The starting design was a nanobody set against a BolA family transcriptional regulator from Pseudomonadota. All structures and binding outcomes here are computational predictions, and none comes from an assay.

Target: MAMSAYAIETLIRESIPDATVIIHDLAGDGEHYAAEVTSESFRGKNRVQQHKMVYDALKGNMGNALHALMLQTNIPK

Starting nanobody: EVQLQASGGGFVQPGGSLRLSCAASGATDNIFLPGWFRQAPGKEREFVSAIFTAPGGDHYYADSVKGRFTISRDNSKNTVYLQMNSLRAEDTATYYCAWVARISSTTLKTYWGQGTQVTVSS

The two are predicted to dock like this:
């Protein structure tokens, strides 16, 4: 089941309320997204832990979401 | 505006190898996710691979190419590479490089190259 960029952003912000989310459908196909997620909640965590927070926010809604969401996490400067 | 130049395609027999290159020029300061898609005649465009330009950035592959294709980058040349090994007939397609760039603080855009033909046949 394809999810819109808006739906993905909404789920992320519901779980990580302070997050800044920028998301893009790479080819307009609803299948391959790139996201940049920035949150103070990532501070003190390694990249695997940060990514897990984002993927957990999707609550399995994207079926094969783990390989369909290309993710960069950042800590605010 | 970003301009993309893809090269390295050609004719190869099954089991062979090719290396594709895609160089970006123009307004390249905000480019962060170069990658490759492909399209065979009569089929929809298919994701192949992508790599983040940030240090330590992840790379991604379609299941159909994992273990055979390797994506890499040279940020100093604004160039991404796709090493294609163990090529099969089903890899025959036009390969398009695509670069995702930030065009504002909240907006991303995909830029597409013209494509380079890869033909795998006996």
């Amino acid at each position: 089941m394809a999810m819109s960029a808006y739906a993905i952003e909404t789920l992320i912000r519901e779980s990580i309320p302070d997050a800044t989310v920028i998301i893009h459908d790479l080819a307009g196909d609803g299948e391959h997204y790139a996201a940049e997620v920035t949150s103070e909640s990532f501070r003190g965590k390694n990249r695997v832990q940060q990514h897990k927070m984002v993927y957990d926010a999707l609550k399995g809604n994207m079926g094969n979401a783990l390989h369909a969401l290309m993710l960069q996490t950042n800590i605010p400067k | 505006e970003v301009q993309l130049q893809a090269s390295g395609g050609g004719f190869v027999q099954p089991g062979g190898s090719l290396r594709l290159s895609c160089a970006a020029s123009g307004a390249t300061d905000n480019i962060f996710l170069p990658g490759w898609f492909r399209q065979a005649p009569g089929k929809e465009r298919e994701f192949v691979s992508a790599i983040f330009t940030a240090p330590g950035g992840d790379h991604y592959y379609a299941d159909s190419v994992k273990g055979r294709f390797t994506i890499s980058r040279d940020n100093s040349k604004n160039t991404v590479y796709l090493q294609m090994n163990s090529l099969r007939a089903e890899d025959t397609a036009t390969y398009y490089c695509a670069w995702v760039a930030r065009i504002s603080s909240t907006t991303l855009k995909t830029y597409w190259g013209q494509g380079t033909q890869v033909t795998v046949s006996s």

Residues are numbered sequentially along each chain, not by an antibody scheme. The nanobody lay across the target's strands and an adjoining loop. In CDR3, V100, L108 and T110 gathered around target H24, while R102 formed a salt bridge with target E36. The binder's L33, F47, F52 and Y60 surrounded target M70, and its F32 rested on target E36. Framework residues F37, R45 and W112 met the target loop at L26 and A27, and D58 in CDR2 paired with R47 on a target helix.

Each trial altered the incumbent, the best design so far, and was judged against it.

## Trial 1: P55G/T106Y

P55G/T106Y was predicted to be tolerated, with little change in binding. In CDR2, P55 had made no steady contact, and glycine only grazed target Q72. In CDR3, tyrosine packed on target T20 and I22, where threonine had just brushed I22. Meanwhile, binder F32 left target E36, which may have offset the added packing. Neither substitution was kept.

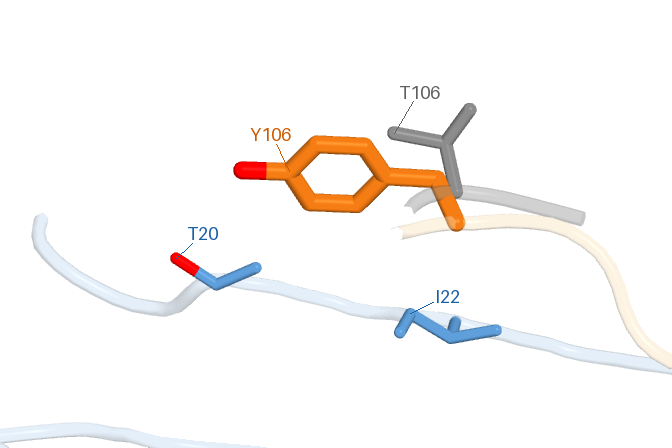
T106Y beside target T20 and I22, with the old side chain gray, the new one orange and target residues blue. Here and below, any dashes link polar atoms that lie close in one sampled model; the text goes by what most predictions agree on, which may be fewer bonds.

## Trial 2: F52V

With F52V, modelled binding stayed about the same. The CDR2 phenylalanine had covered target M70, L71 and Q72, whereas the smaller valine reached only Q72. Binder F32 gained packing on target A34 and Q72, perhaps compensating. The starting design remained the incumbent.

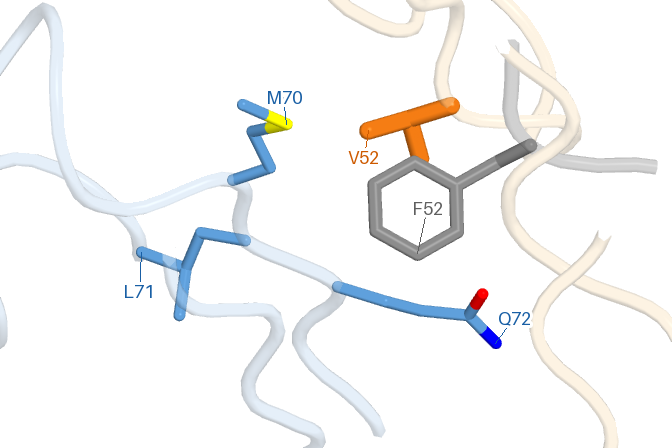
F52V with target M70, L71 and Q72.

## Trial 3: A54S/L108D

A54S/L108D was predicted to diminish binding. Serine turned a marginal CDR2 contact with target Q72 into a hydrogen bond. Aspartate in CDR3 still packed on and hydrogen-bonded to target H24, but lacked leucine's backbone bond to it and its packing on target I22. Binder T110 also lost a hydrogen bond to that histidine, although binder F32 and F37 gained some packing. A charged group is a poor replacement for leucine against a hydrophobic side chain, which probably contributed. The pair was discarded.

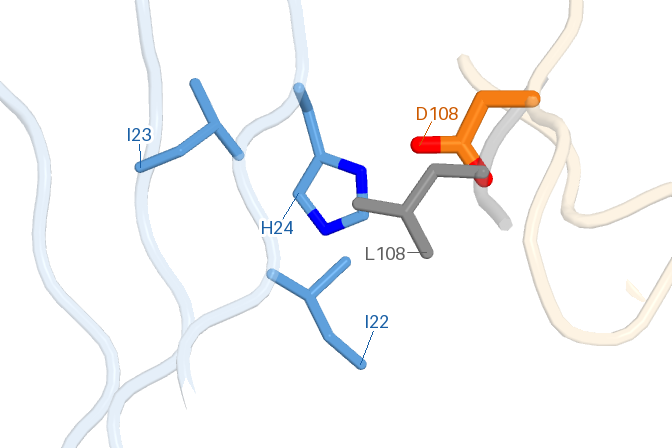
L108D alongside target I22, I23 and H24.

## Trial 4: T53S/D58W

The modelled interaction got stronger with T53S/D58W, which became the incumbent. Position 53 in CDR2 had no steady contact before or after. At position 58, the salt bridge to target R47 gave way to tryptophan packing on target R47, H51 and Q72, with a hydrogen bond to the backbone of target L71. Binder F32 also picked up target Q72. An indole ring can lie against arginine and histidine while donating a hydrogen bond, which may be worth more than an ion pair competing with water. Tryptophan was thus the likelier contributor, though it was not tested alone.

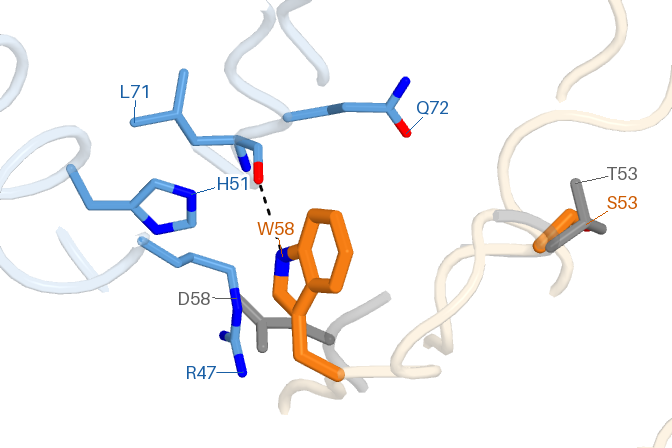
T53S/D58W with target R47, H51, L71 and Q72.

## Trial 5: R102K

R102K left predicted binding essentially unchanged. Lysine preserved the CDR3 salt bridge to target E36, suggesting that either positive side chain could serve. A hydrogen bond between binder D63 and target H67 disappeared without evident cost. Arginine was retained.

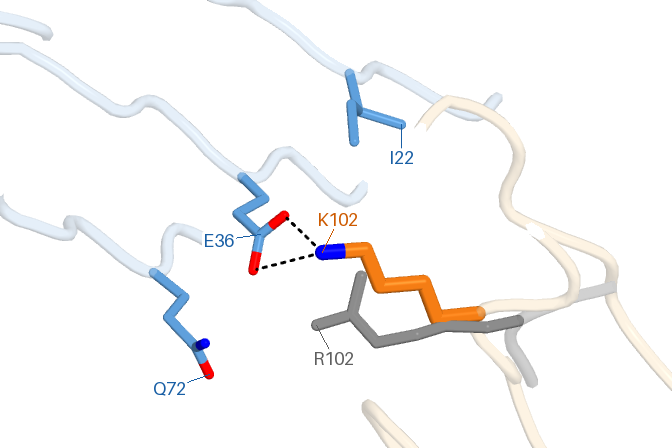
R102K near target I22, E36 and Q72.

## Trial 6: F52Y/T106P

F52Y/T106P was predicted to be severely damaging and was rejected. Tyrosine kept the packing on target Q72 but lost M70 and L71. Proline, like threonine before it, scarcely reached target I22. Binder F32 came away from target E36 and Q72, and binder F37 from target L26. The added hydroxyl may have fitted poorly, or proline may have strained CDR3. Valine had shed the same contacts at position 52 harmlessly in trial 2, so their loss alone was not a sufficient explanation.

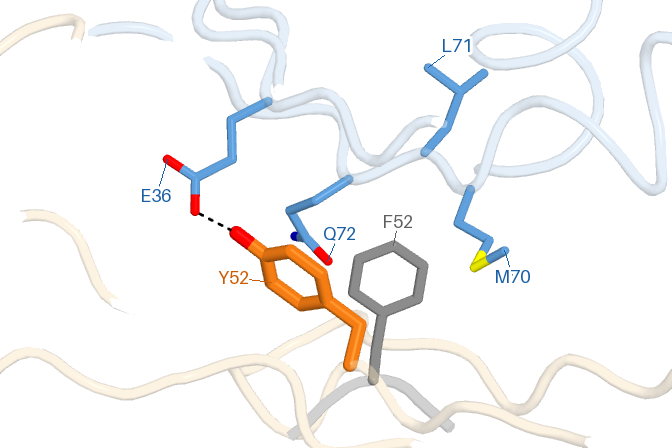
F52Y with target E36, M70, L71 and Q72.

## Trial 7: A50W/F52I

The A50W/F52I variant was predicted to bind more weakly. In CDR2, A50 had only skimmed target M70, while tryptophan packed on both M70 and L26. Isoleucine kept M70 but gave up target L71 and Q72. The pose shifted, bringing binder F37, F47 and Y60 into new contacts with target H32, H67 and N64, respectively. Binder W58, however, lost target R47, Q72 and its bond to L71. Extra bulk at position 50 may have levered the binder out of a better arrangement. The incumbent stood.

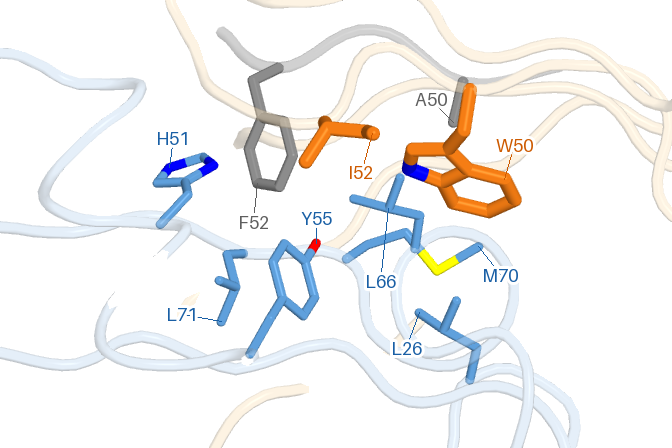
A50W/F52I near target L26, M70 and L71, with the old binder laid onto the new pose.

## Trial 8: A54K/T110H

A54K/T110H was predicted to destabilize the complex greatly and was dropped. No reliable pose emerged, so new contacts could not be read. A54 had merely grazed target Q72, but T110 in CDR3 had hydrogen-bonded to target H24, through its backbone among other links, and to the backbone of target L26. A histidine ring might not fit that arrangement, though the lysine could also have interfered.

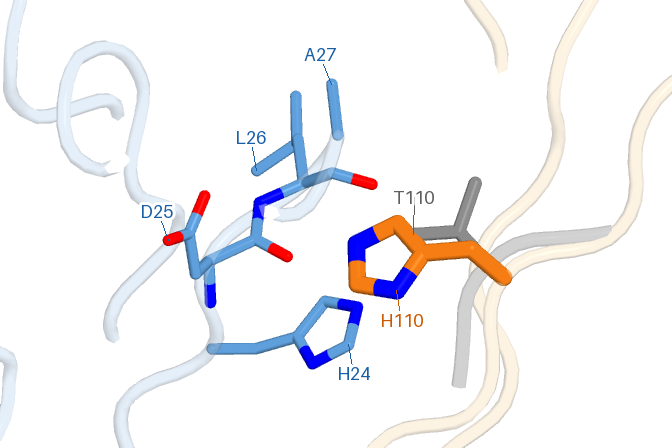
T110H near target H24, D25, L26 and A27, with the variant laid onto the earlier design's pose.

## Trial 9: F52Y/T110V

The modelled interaction got far weaker with F52Y/T110V, and again the binder found no dependable placement. Valine matches threonine's shape but lacks its hydroxyl, so it could not have supplied side-chain hydrogen bonds near target H24 and L26. Tyrosine at position 52 had already appeared in a damaging pair, however, so either substitution could have been responsible. Neither was carried forward.

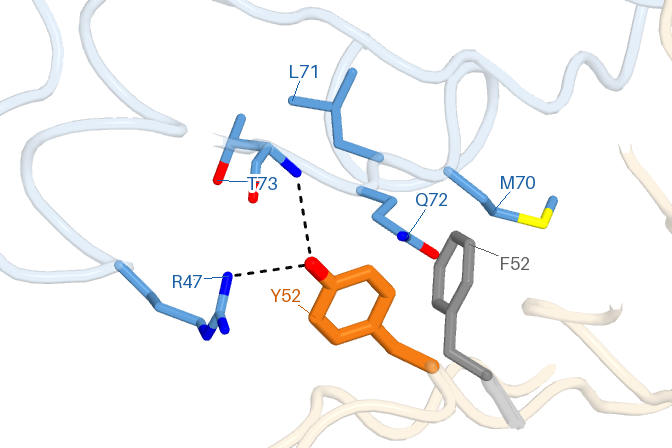
F52Y with target R47, M70, L71, Q72 and T73.

## Trial 10: T110M

T110M alone was predicted to diminish binding sharply. The binder no longer settled into a credible pose, and this time the effect belonged to one position. Methionine is longer than threonine and has no hydroxyl. Together with the histidine and valine variants, this suggested that the site beside target H24 and L26 needed a compact side chain able to hydrogen-bond. Threonine stayed.

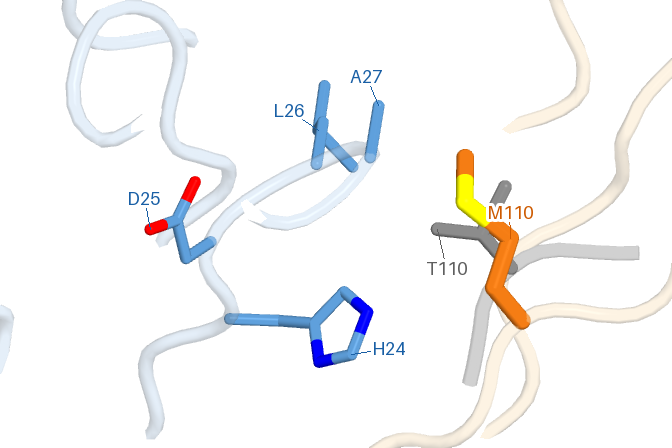
T110M with target H24, D25, L26 and A27.

## Trial 11: D29S/L108F

D29S/L108F was predicted to boost binding and became the incumbent. Position 29 in CDR1 made no steady contact as either residue. Phenylalanine preserved leucine's packing on target I22 and H24 and its backbone hydrogen bond to H24, and also reached target E36. A broader hydrophobic surface plausibly suited this strand face, consistent with the weaker prediction for the aspartate variant in trial 3. A contribution from removing the charge at position 29 could not be excluded.

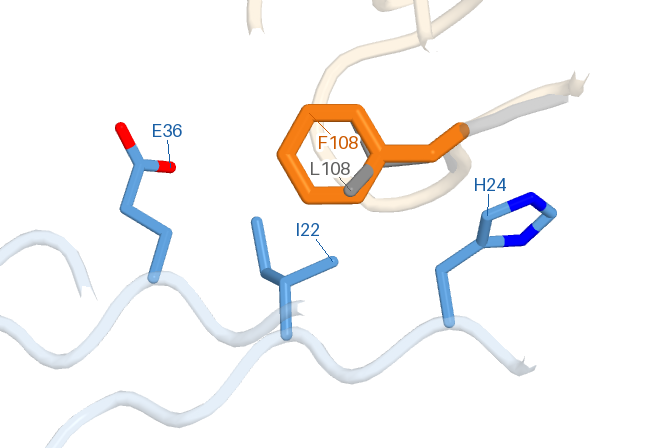
L108F against target I22, H24 and E36.

## Trial 12: F52I/K109E

Predicted binding weakened with F52I/K109E. Isoleucine held target L71 and Q72 but lost M70, and position 109 in CDR3 stayed at the fringe of target H24 despite the charge reversal. Binder F32 gained target A34 and A35, and binder L33 gained target L26, but binder W58 lost its packing on target Q72 and its bond to L71. The ring of F52 may have helped seat that tryptophan, although the glutamate's effect was not separated. The incumbent was unchanged.

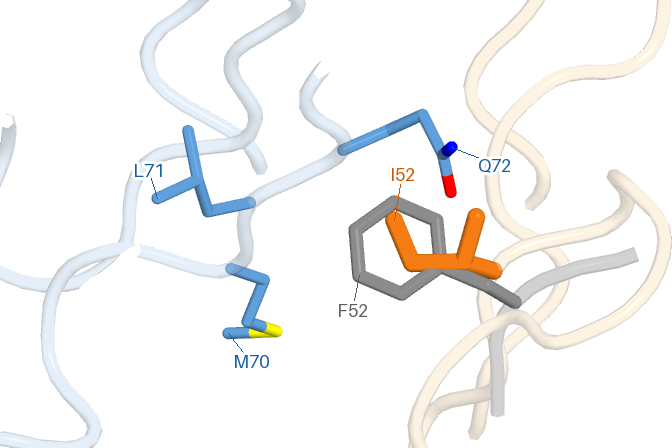
F52I with target M70, L71 and Q72.

## Trial 13: A101L

A101L was predicted to be advantageous and joined the incumbent. Neither alanine nor leucine at this CDR3 position made steady contact with the target, so contacts did not explain the gain. Leucine might have supported the loop between binder V100 and R102, both of which touched the target, but that was conjecture.

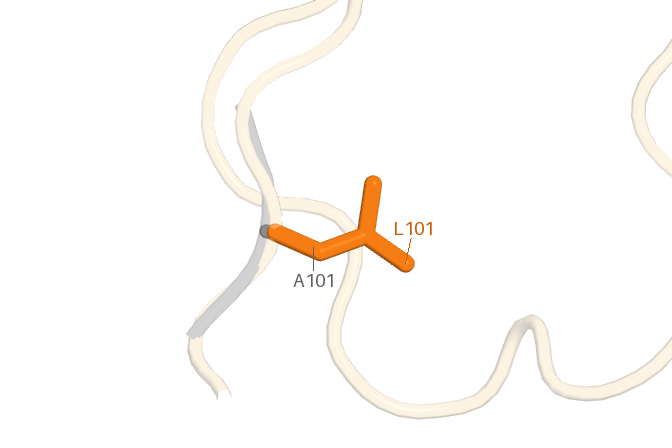
A101L, with no target residue close enough to be drawn.

## Trial 14: F52L/T110Q

The F52L/T110Q variant was predicted to bind far more weakly and was set aside. It yielded no trustworthy pose. In the incumbent, F52 had covered target M70, L71 and Q72, and T110 had packed on target L26 as well as making its hydrogen bonds. Glutamine is polar, but its longer reach may have misplaced its bonding groups. That reading fitted the other substitutions at position 110, though leucine's share remained unknown.

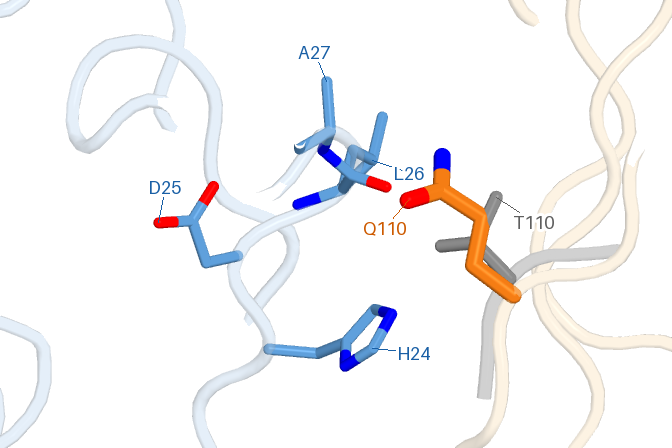
T110Q near target H24, D25, L26 and A27, with the variant laid onto the earlier design's pose.

## Trial 15: F52V/G56K

F52V/G56K was predicted to destabilize the complex markedly. Valine kept target M70 and L71 but lost Q72, while lysine in CDR2, like glycine, only brushed target R47. Binder W58 lost target R47, Q72 and its bond to L71, and gained V48. Binder F32 gained target A34. Valine had been tolerated before W58 was present, so it may have mattered more here. Alternatively, lysine may have restricted the loop or been repelled by the target arginine. The pair was not kept.

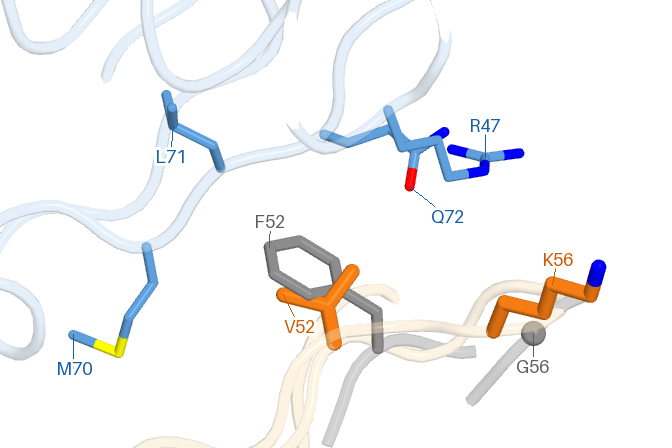
F52V/G56K with target R47, M70, L71 and Q72.

## Trial 16: L33I

L33I was predicted to be highly damaging and was rejected. Leucine in CDR1 had packed on target M70, but isoleucine met target A34 instead. Binder F37 lost target L26, and binder W58 lost target Q72 and its bond to L71. The two isomers differ in where they branch, so a small change of shape apparently unsettled packing well beyond the site itself.

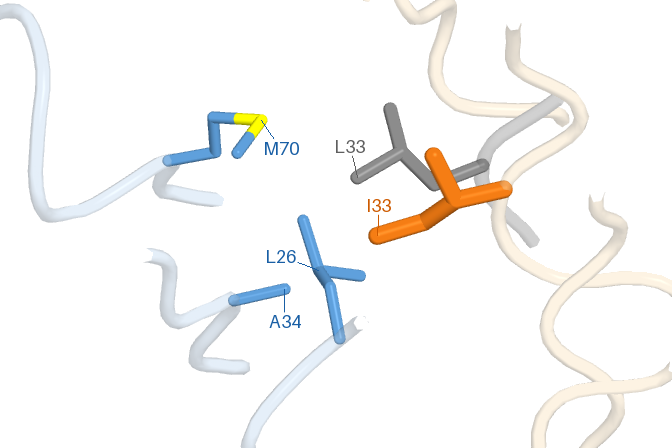
L33I with target L26, A34 and M70.

## The resulting design

The best design was the incumbent from trial 13, carrying D29S/T53S/D58W/A101L/L108F. It was predicted to bind far more tightly than the start, with a confidently modelled interface.

Final nanobody: EVQLQASGGGFVQPGGSLRLSCAASGATSNIFLPGWFRQAPGKEREFVSAIFSAPGGWHYYADSVKGRFTISRDNSKNTVYLQMNSLRAEDTATYYCAWVLRISSTTFKTYWGQGTQVTVSS

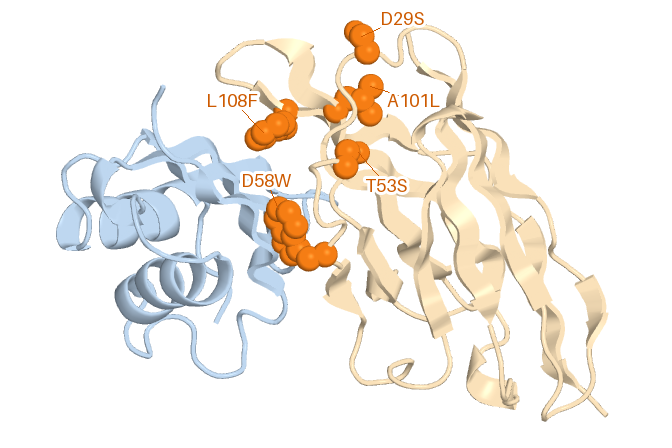
The whole final complex, with the target pale blue, the binder pale orange and side chains that differ from the start as orange spheres.

## What this target wants

Along the target strand bearing I22 and H24, the predictions favored threonine at binder position 110, a large hydrophobic ring at 108, and a positive side chain at 102 to meet target E36. Around target M70 and L71, they favored leucine at 33, phenylalanine at 52, and tryptophan at 58 reaching toward the helix at target R47 and H51. Leucine at 101 helped without a direct contact. Binder F32, F37, R45, F47, Y60, V100 and W112 completed the interface but were never varied.

The clearest things to avoid, according to the predictions, were replacing T110 and putting isoleucine at 33. Evidence from paired substitutions also argued against aspartate at 108, bulk at 50, and replacing F52 once W58 was present. New contacts generally did not pay when they came at the expense of those made by binder W58 or T110.